The target is a peroxiredoxin family protein from Psychromonas.

Target sequence: MMIKYINADHLQDLMEAKKTCILNIVAAWCTDCTEQAKNVHSFAHSFTEKGISVFQINVQDEKNLFISPLHQQLTCLFGGHGFPRTILIKQGKIVDADNIEVISKKQLAQLADKFKKQLNLD

Starting nanobody, numbered sequentially: QVQLQESGGGLVQPGGSLRLSCAASGDDFKGMLVGWYRQSPGKQRELVATIFGPIPAYHVYSVKGRFTISRENAKNAWYLQMNSLKPEDTGVYYCHAYRRGMEESWGQGTQVTVSS

Here is the predicted structure of the unmutated complex.
Amino acid sequence: MMIKYINADHLQDLMEAKKTCILNIVAAWCTDCTEQAKNVHSFAHSFTEKGISVFQINVQDEKNLFISPLHQQLTCLFGGHGFPRTILIKQGKIVDADNIEVISKKQLAQLADKFKKQLNLD
Amino acid sequence: QVQLQESGGGLVQPGGSLRLSCAASGDDFKGMLVGWYRQSPGKQRELVATIFGPIPAYHVYSVKGRFTISRENAKNAWYLQMNSLKPEDTGVYYCHAYRRGMEESWGQGTQVTVSS
């Protein structure tokens, strides 16, 4: 409920509409992504309460194999290799895409504080 | 029916330049995700460059600084300017486009040969 799982079509719609949101790019084979999943809902909850949606997209089912050319292109455009990657999008522009392997509850809380400052939220 | 047509390939000496063009028909790809792939002999097709809306264009490391993808929405076209060409750039270059609700579209390919 607090994290909306999306596909590539929905991501294209969000960017075209110049939305402000958080995107978490993951790979189904990635153990760090599985560990992050245990903690990411509380991260998402704090943004959803402020009207900022948190989306997640899976780009690889098997290691080093993108689901499609489209998934590869989106991964590359939104910061490149490294999963999980947590990205701040503001008005359809990538503002912060350098958050790789932010996994623990503490690390995600620190990231939430960082993003809230970048979005001017209290 | 969506059709993509590449042009601009050919034979060129190392250090030379080529400009590939992709013309799209049958639909409008303004602001959509588009790109270029290539296939070298004996290898799988690989991404070269891609562009999507206002997001800065992406170029793979091996071509960054030498190749530039661009798009011209008014002509429903995108381009690959290829400078400082090397023999390892030899291959068939494909334009690629994706539009929501449709299968990915590919061109037929244009040969680029870089040889001394």
């Amino acid at each position: 409920m607090m994290i909306k799982y999306i596909n590539a079509d929905h991501l294209q719609d969000l960017m075209e509409a110049k939305k402000t949101c958080i995107l978490n790019i993951v790979a189904a084979w990635c153990t760090d992504c599985t560990e992050q999943a245990k903690n990411v809902h509380s991260f998402a909850h704090s943004f959803t309460e402020k009207g900022i949606s948190v989306f997640q997209i899976n780009v690889q089912d098997e290691k080093n194999l993108f689901i499609s050319p489209l998934h590869q292109q989106l991964t590359c455009l939104f910061g490149g290799h490294g999963f999980p990657r947590t990205i701040l999008i503001k008005q359809g522009k990538i503002v912060d895409a350098d958050n790789i392997e932010v996994i623990s509850k503490k690390q995600l809380a620190q990231l939430a504080d960082k993003f809230k400052k970048q979005l001017n939220l209290d | 029916q969506v059709q993509l047509q590449e042009s601009g390939g050919g034979l060129v000496q190392p250090g030379g330049s080529l400009r590939l063009s992709c013309a799209a028909s049958g639909d409008d790809f303004k602001g959509m995700l588009v790109g270029w792939y290539r296939q070298s002999p004996g290898k799988q097709r690989e991404l070269v460059a891609t562009i999507f809306g206002p997001i800065p264009a992406y170029h793979v490391y091996s071509v960054k600084g030498r190749f530039t993808i661009s798009r011209e929405n008014a002509k429903n076209a995108w381009y690959l300017q290829m400078n400082s060409l090397k023999p390892e750039d030899t291959g068939v270059y494909y334009c690629h486009a994706y539009r929501r609700g449709m299968e990915e579209s590919w061109g037929q390919g244009t040969q680029v040969t870089v040889s001394s």

Every structure and every verdict on binding here is computed, not measured.

What happens when the binder takes L33Y in CDR1 and I55W in CDR2? The variant is far less likely to bind, by the model, so the starting design remains the running best. Tyr33 keeps most of leucine's contacts but loses the target's Gln73. Trp55 keeps isoleucine's hydrophobic partners and adds a hydrogen bond to the target's Gly92 backbone. These contacts hardly explain so large a drop.

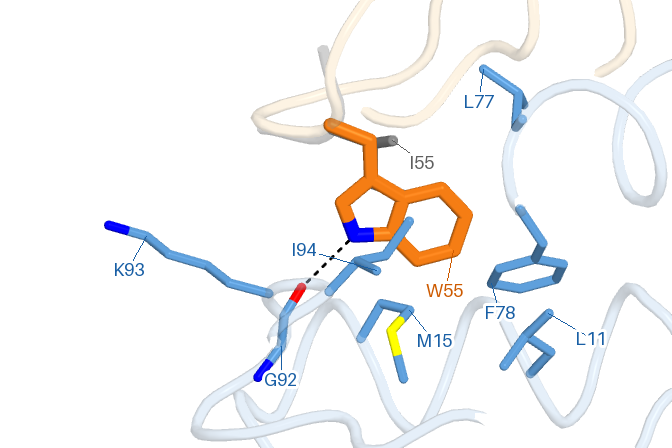
I55W near the target's Met15, Leu77, Phe78 and Ile94, with the old side chain gray, the new one orange and target residues blue. Each close-up shows one of several predicted models, with close polar atoms joined by dashes; the text follows the consensus of the predictions, so the two can differ.

How about I51A in CDR2 with R100K in CDR3? This pair is predicted to be beneficial, and both swaps carry forward. Position 51 only grazes the target's Leu77 either way. Lys100 preserves arginine's contact with the target's Asp9 and salt bridge to Asp13, and now also packs against Asp13, perhaps a snugger fit for the shorter side chain.

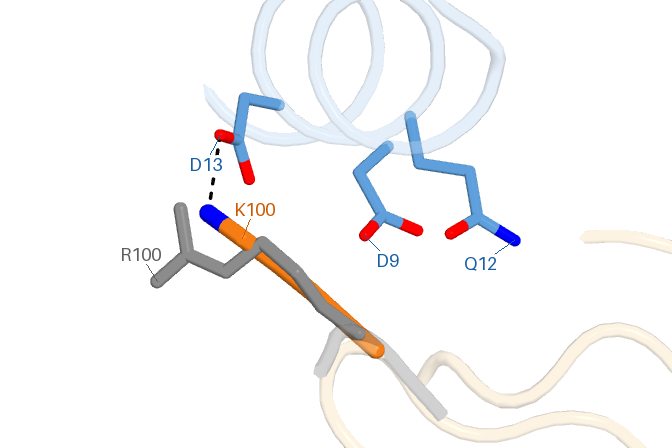
R100K beside the target's Asp9, Gln12 and Asp13.

What do M32R in CDR1 and P54N in CDR2 do? They are predicted to stabilize the complex and join the running best. Met32 had no stable contact, whereas Arg32 forms salt bridges with the target's Asp9, Asp13 and Glu16 and rests against Gln12. Asn54, like the proline, only skims the target. A positive charge meeting three acidic helix residues is the likelier cause, though neither swap is tested alone.

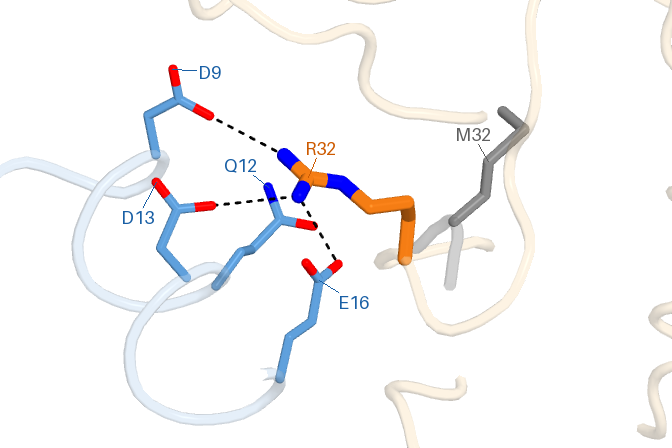
M32R with the target's Asp9, Gln12, Asp13 and Glu16.

Does the picture change with L33Q and K100H? The pair is predicted to be severely harmful and is dropped. The model cannot place this variant reliably, so its contacts are unknown. Leu33 lay against the target's Leu70, Leu74 and Leu77, a greasy surface that probably suits glutamine poorly, and histidine lacks lysine's dependable charge.

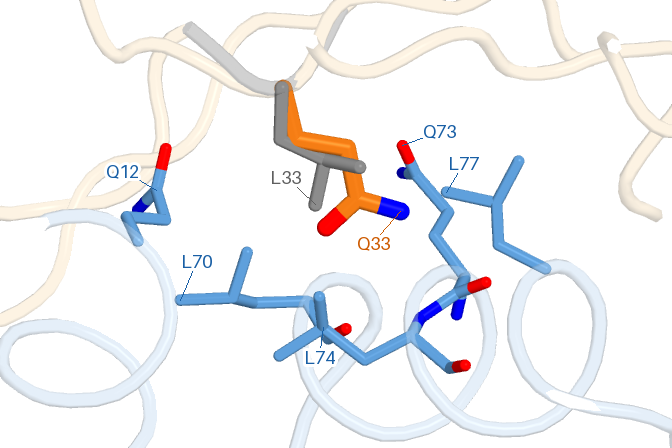
L33Q, laid onto the earlier design's pose, with the target's Leu70, Gln73, Leu74 and Leu77.

What comes of P56M in CDR2 and M102S in CDR3? The model finds this variant less likely to bind. Met56 reaches the target's Met15, Leu77 and Ile94, where proline only brushed Leu77, but the small Ser102 gives up methionine's packing on the target's Asp9. The binder's Leu33, Tyr37 and Ile55 each lose a contact too, possibly outweighing the gain.

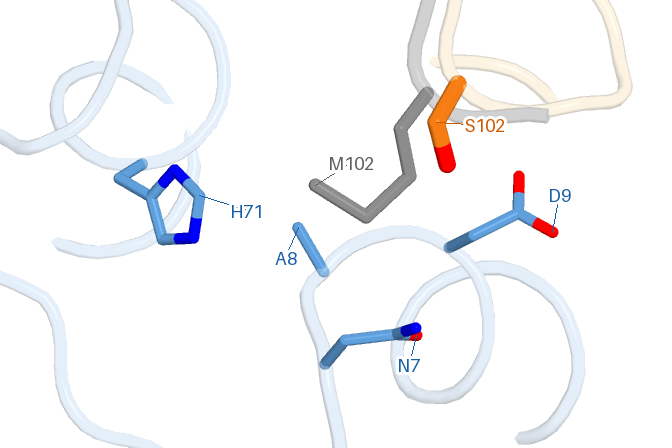
M102S near the target's Asn7, Ala8 and Asp9.

And L33V together with G53I in CDR2? These swaps are predicted to be helpful, and the running best takes both. Val33 keeps all of leucine's partners and adds the target's Gln12, through packing and a hydrogen bond from its own backbone. Ile53 lightly touches the target's Met15 and Glu16, where glycine had no lasting contact. The shorter valine may let CDR1 sit closer.

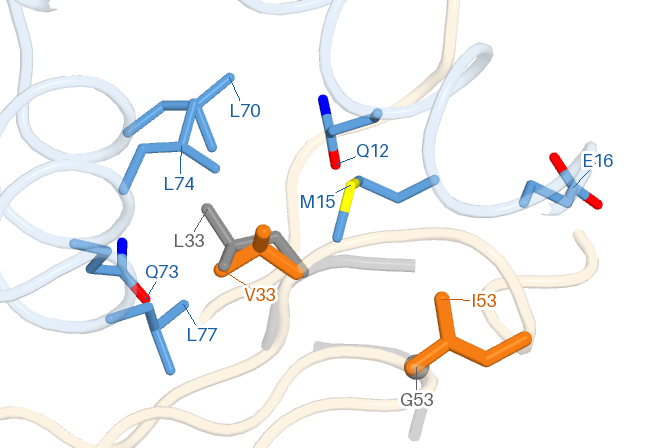
L33V and G53I with the target's Gln12, Met15, Glu16, Leu74 and Leu77.

Where do R32Y and G101S in CDR3 lead? Their predicted effect is deleterious. Tyr32 finds no steady partner, so arginine's salt bridges vanish, and Ser101 loses the backbone hydrogen bond that glycine made to the target's Asp9. Both changes loosen the hold on the acidic patch, which plausibly explains the decline.

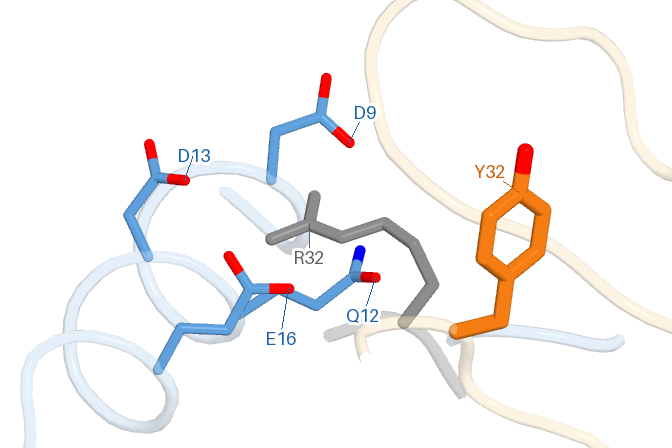
R32Y with the target's Asp9, Asp13 and Glu16.

What if CDR2 takes N54I and Y58K? The pair is predicted to be roughly neutral and is not adopted. In the running best, Asn54 hydrogen-bonds to the target's Met15 backbone; Ile54 leans on Glu16 instead. Lys58 abandons tyrosine's contact with the target's Cys76, but the binder's framework Leu47 picks it up, so gains and losses may cancel.

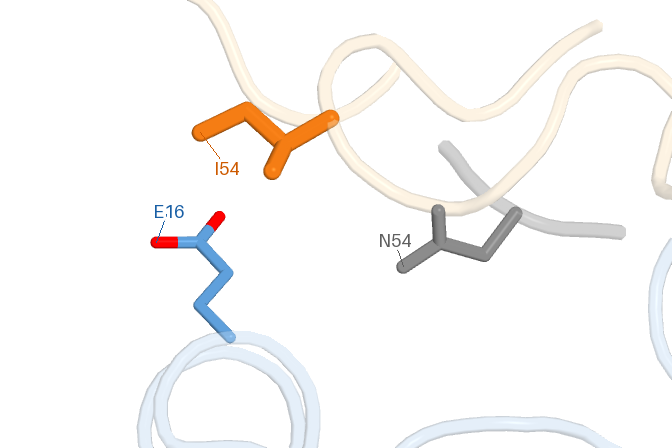
N54I beside the target's Glu16, with the old binder laid onto the new pose.

How does CDR1 respond to R32Q and V33T? By the model, binding becomes much less likely. Uncharged Gln32 makes none of arginine's salt bridges. Thr33 hydrogen-bonds to the target's Gln12 and still meets Leu70, but lets go of Gln73, Leu74 and Leu77. Threonine has nearly valine's shape, so its hydroxyl may be unwelcome among the leucines, although the lost charge could matter as much.

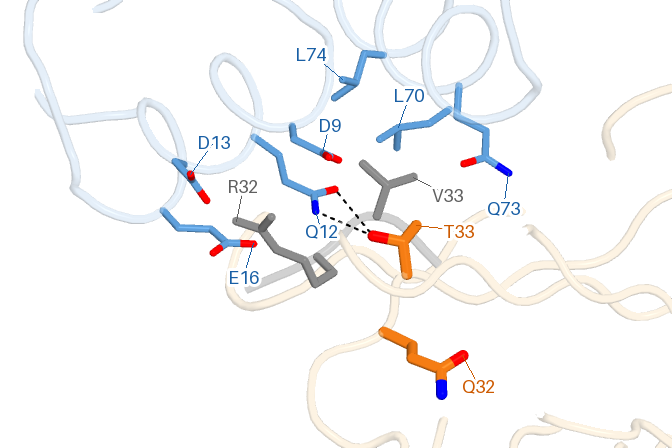
V33T and R32Q with the target's Asp9, Gln12, Asp13, Glu16 and Leu70.

What follows from T50L in CDR2 and R99N in CDR3? They are predicted to destabilize the complex greatly, and no trustworthy pose emerges. Arg99 only grazed the target's Asp9, whereas Thr50 hydrogen-bonded to the target's Gln73 and packed against Leu77. Leucine is larger and cannot form that bond, making it the stronger suspect.

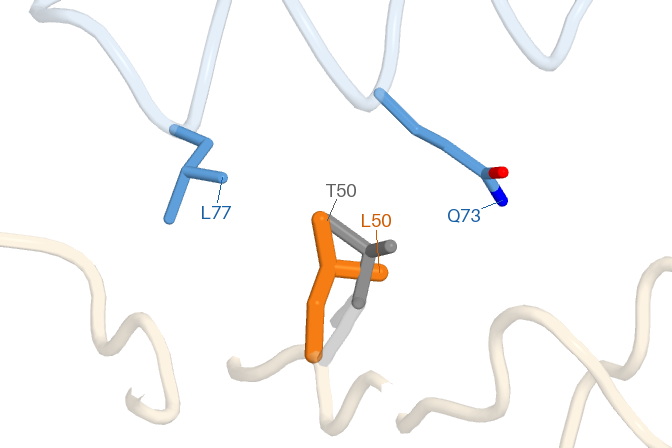
T50L with the target's Gln73 and Leu77.

What about the neighboring swaps T50I and A51P? The prediction is strongly deleterious, again without a reliable pose. Isoleucine branches like threonine but lacks the hydroxyl for the target's Gln73. Ala51 scarcely met the target, yet proline there could distort the binder's backbone.

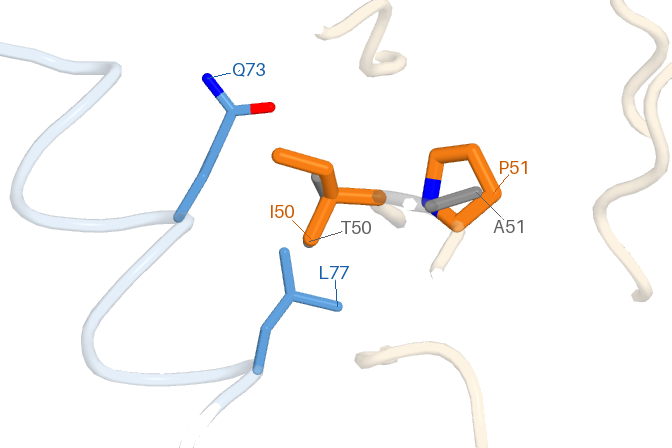
T50I and A51P, laid onto the earlier design's pose, near the target's Gln73 and Leu77.

How do G31R in CDR1 and F52N in CDR2 fare? They are predicted to be harmful. Gly31 skimmed the target's Gln12 and Glu16, and Arg31 settles on nothing. Phe52 spanned the target's Gln12, Met15, Leu74, Leu77 and Phe78, while Asn52 keeps only Leu77 and a hydrogen bond to Gln12. That bond seems a poor trade for a ring covering hydrophobic surface.

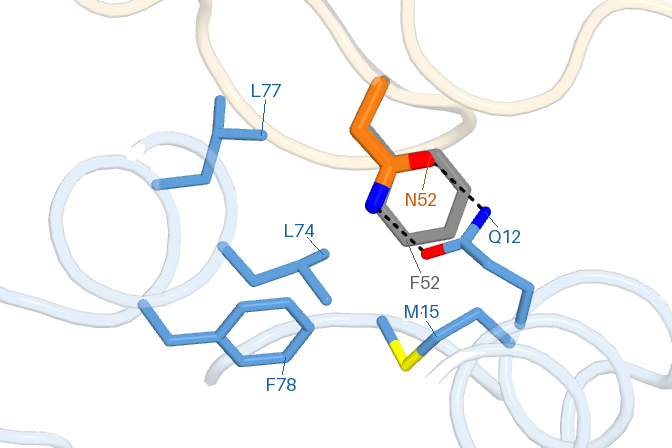
F52N with the target's Gln12, Met15, Leu74, Leu77 and Phe78.

What is the effect of I55V with Y58I? This variant is far less likely to bind, by the model. Ile58 retains the target's Cys76 and adds Leu77, but Val55, one carbon shorter than isoleucine, loses the target's Phe78 and Ile94. The binder's Val33 also slips off the target's Gln12 and Gln73, suggesting a wider shift.

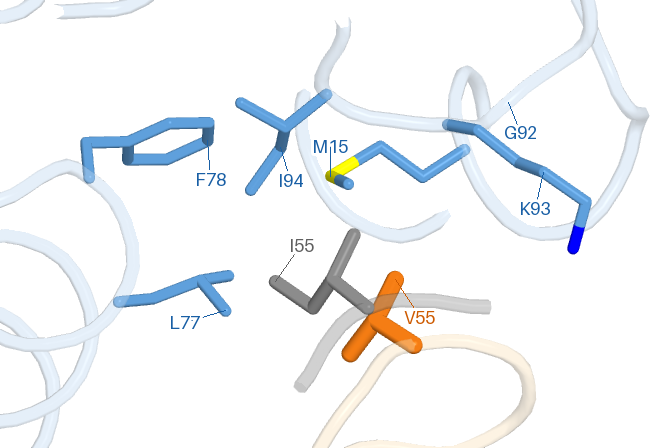
I55V with the target's Leu77, Phe78 and Ile94.

What happens with V34I in CDR1 and I55L? The swaps are predicted to destabilize the complex. Position 34 stays marginal to the target's Gln73. Leu55 holds the target's Phe78 and Ile94 and gains Met15, but it loses Leu77, as do the binder's Val33 and Phe52. Branching may matter here as well as size.

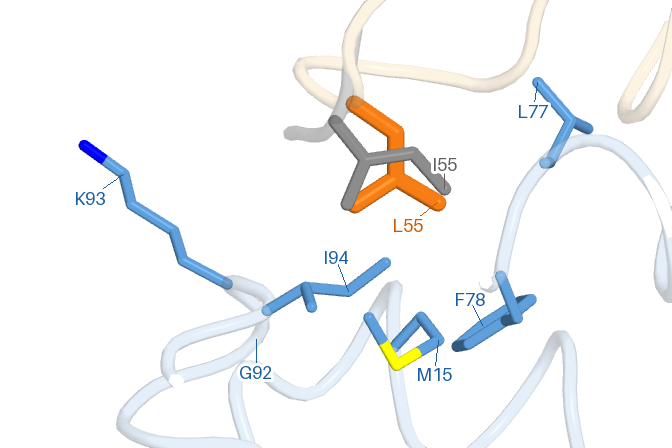
I55L with the target's Met15, Leu77, Phe78 and Ile94.

How do G35D in CDR1 and I53T play out? The model predicts great harm and offers no dependable pose. Ile53 had only slight contact with the target's Met15 and Glu16. Gly35 sat near the target's Gln73, where aspartate might bury a charge in a tight space.

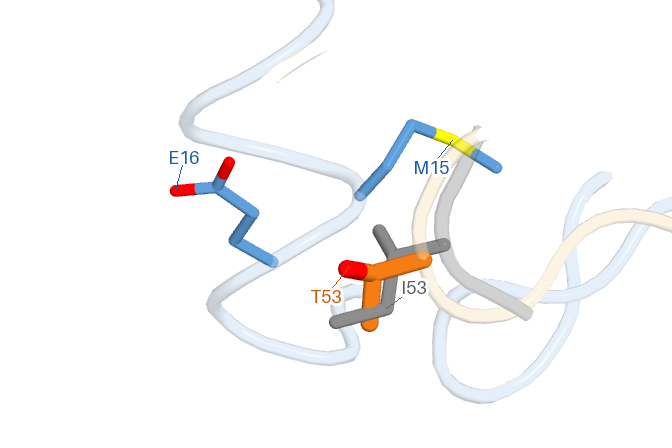
I53T near the target's Met15 and Glu16.

What does A57V in CDR2 do alongside G101Y? Together they are predicted to be highly deleterious. Val57 loses alanine's faint touch on the target's Leu77, and Tyr101 keeps the backbone hydrogen bond to Asp9. The binder's Lys100 loses its salt bridge to the target's Asp13, but the contacts explain the large drop only in part.

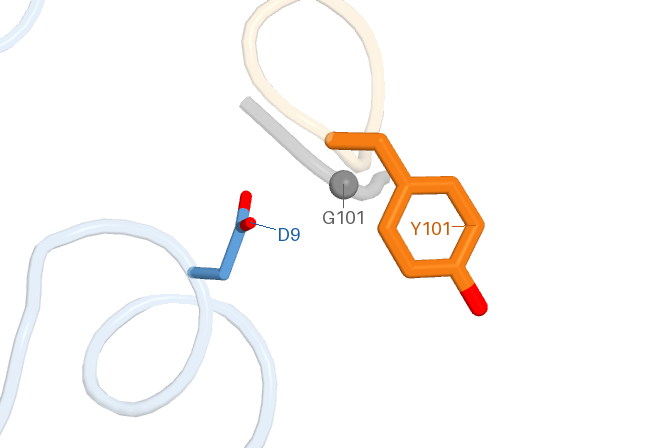
G101Y beside the target's Asp9.

And if I55L is paired with Y58F? Binding is much less likely, by the model. Phe58 rests on the target's Cys76 as tyrosine did. Leu55 now contacts the target's Met15 and Leu77 while losing Phe78 and Ile94. In both variants containing it, leucine covers only part of isoleucine's site.

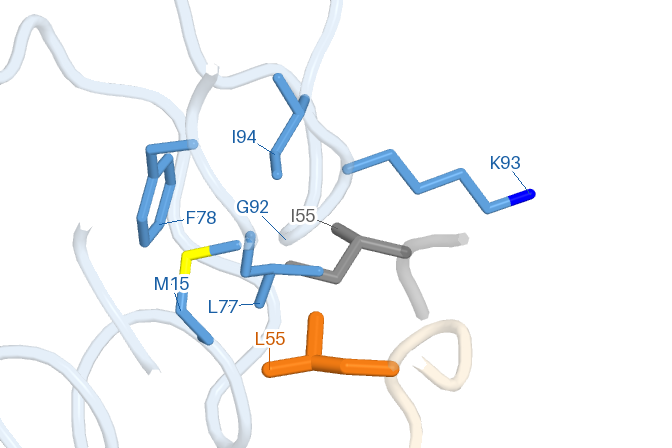
I55L with the target's Met15, Leu77, Phe78 and Ile94.

What results from G35R and T50W? They are predicted to destabilize the complex severely, leaving no credible pose. Both put bulky side chains where small ones lay near the target's Gln73, so crowding is plausible, and Thr50's hydroxyl is gone again.

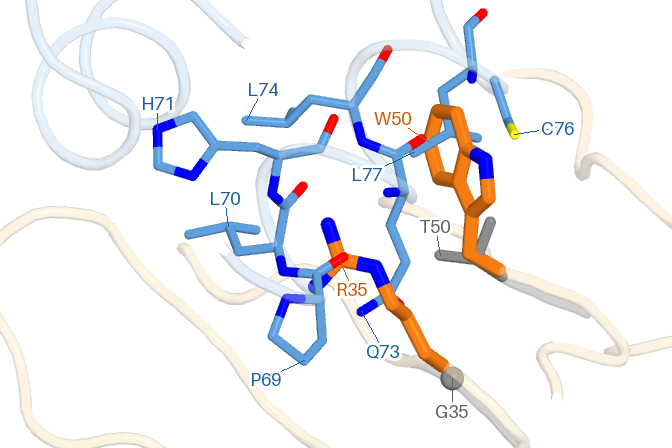
T50W and G35R, laid onto the earlier design's pose, near the target's Gln73, Cys76 and Leu77.

The overall best design carries M32R, L33V, I51A, G53I, P54N and R100K. It has a confidently modelled interface and is predicted to be far more likely to bind than the start.

Final sequence: QVQLQESGGGLVQPGGSLRLSCAASGDDFKGRVVGWYRQSPGKQRELVATAFINIPAYHVYSVKGRFTISRENAKNAWYLQMNSLKPEDTGVYYCHAYRKGMEESWGQGTQVTVSS

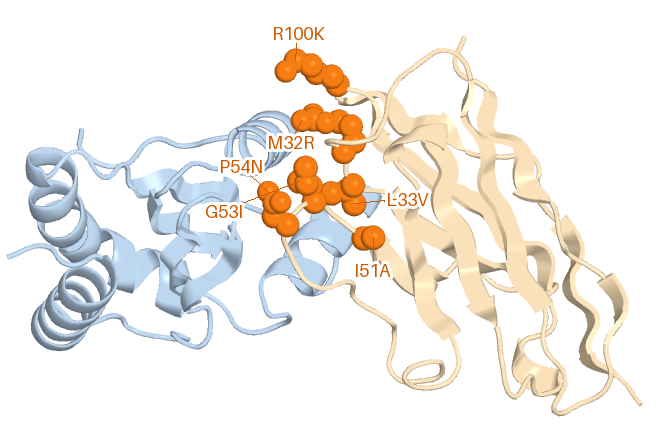
The final complex, with the target pale blue, the binder pale orange and side chains that differ from the start as orange spheres.

Since every swap came paired, the lessons for single positions are inferences. Against the target's acidic Asp9, Asp13 and Glu16, the predictions favor positive charge from the binder's Arg32 and Lys100, supported by Gly101's backbone and Met102. Against the target's hydrophobic Met15, Leu70, Leu74, Leu77, Phe78 and Ile94, they favor compact Val33, aromatic Phe52 and Ile55. The target's Gln73 takes hydrogen bonds from the binder's Tyr37, Thr50 and His96, while its Pro69 packs against the binder's Glu104 and Trp106.

The predictions argue against uncharged residues at binder position 32, polar or bulky ones at 33, a small polar one at 52, large charged ones at 35, and replacing Thr50 or Ile55 even with similar hydrophobic side chains.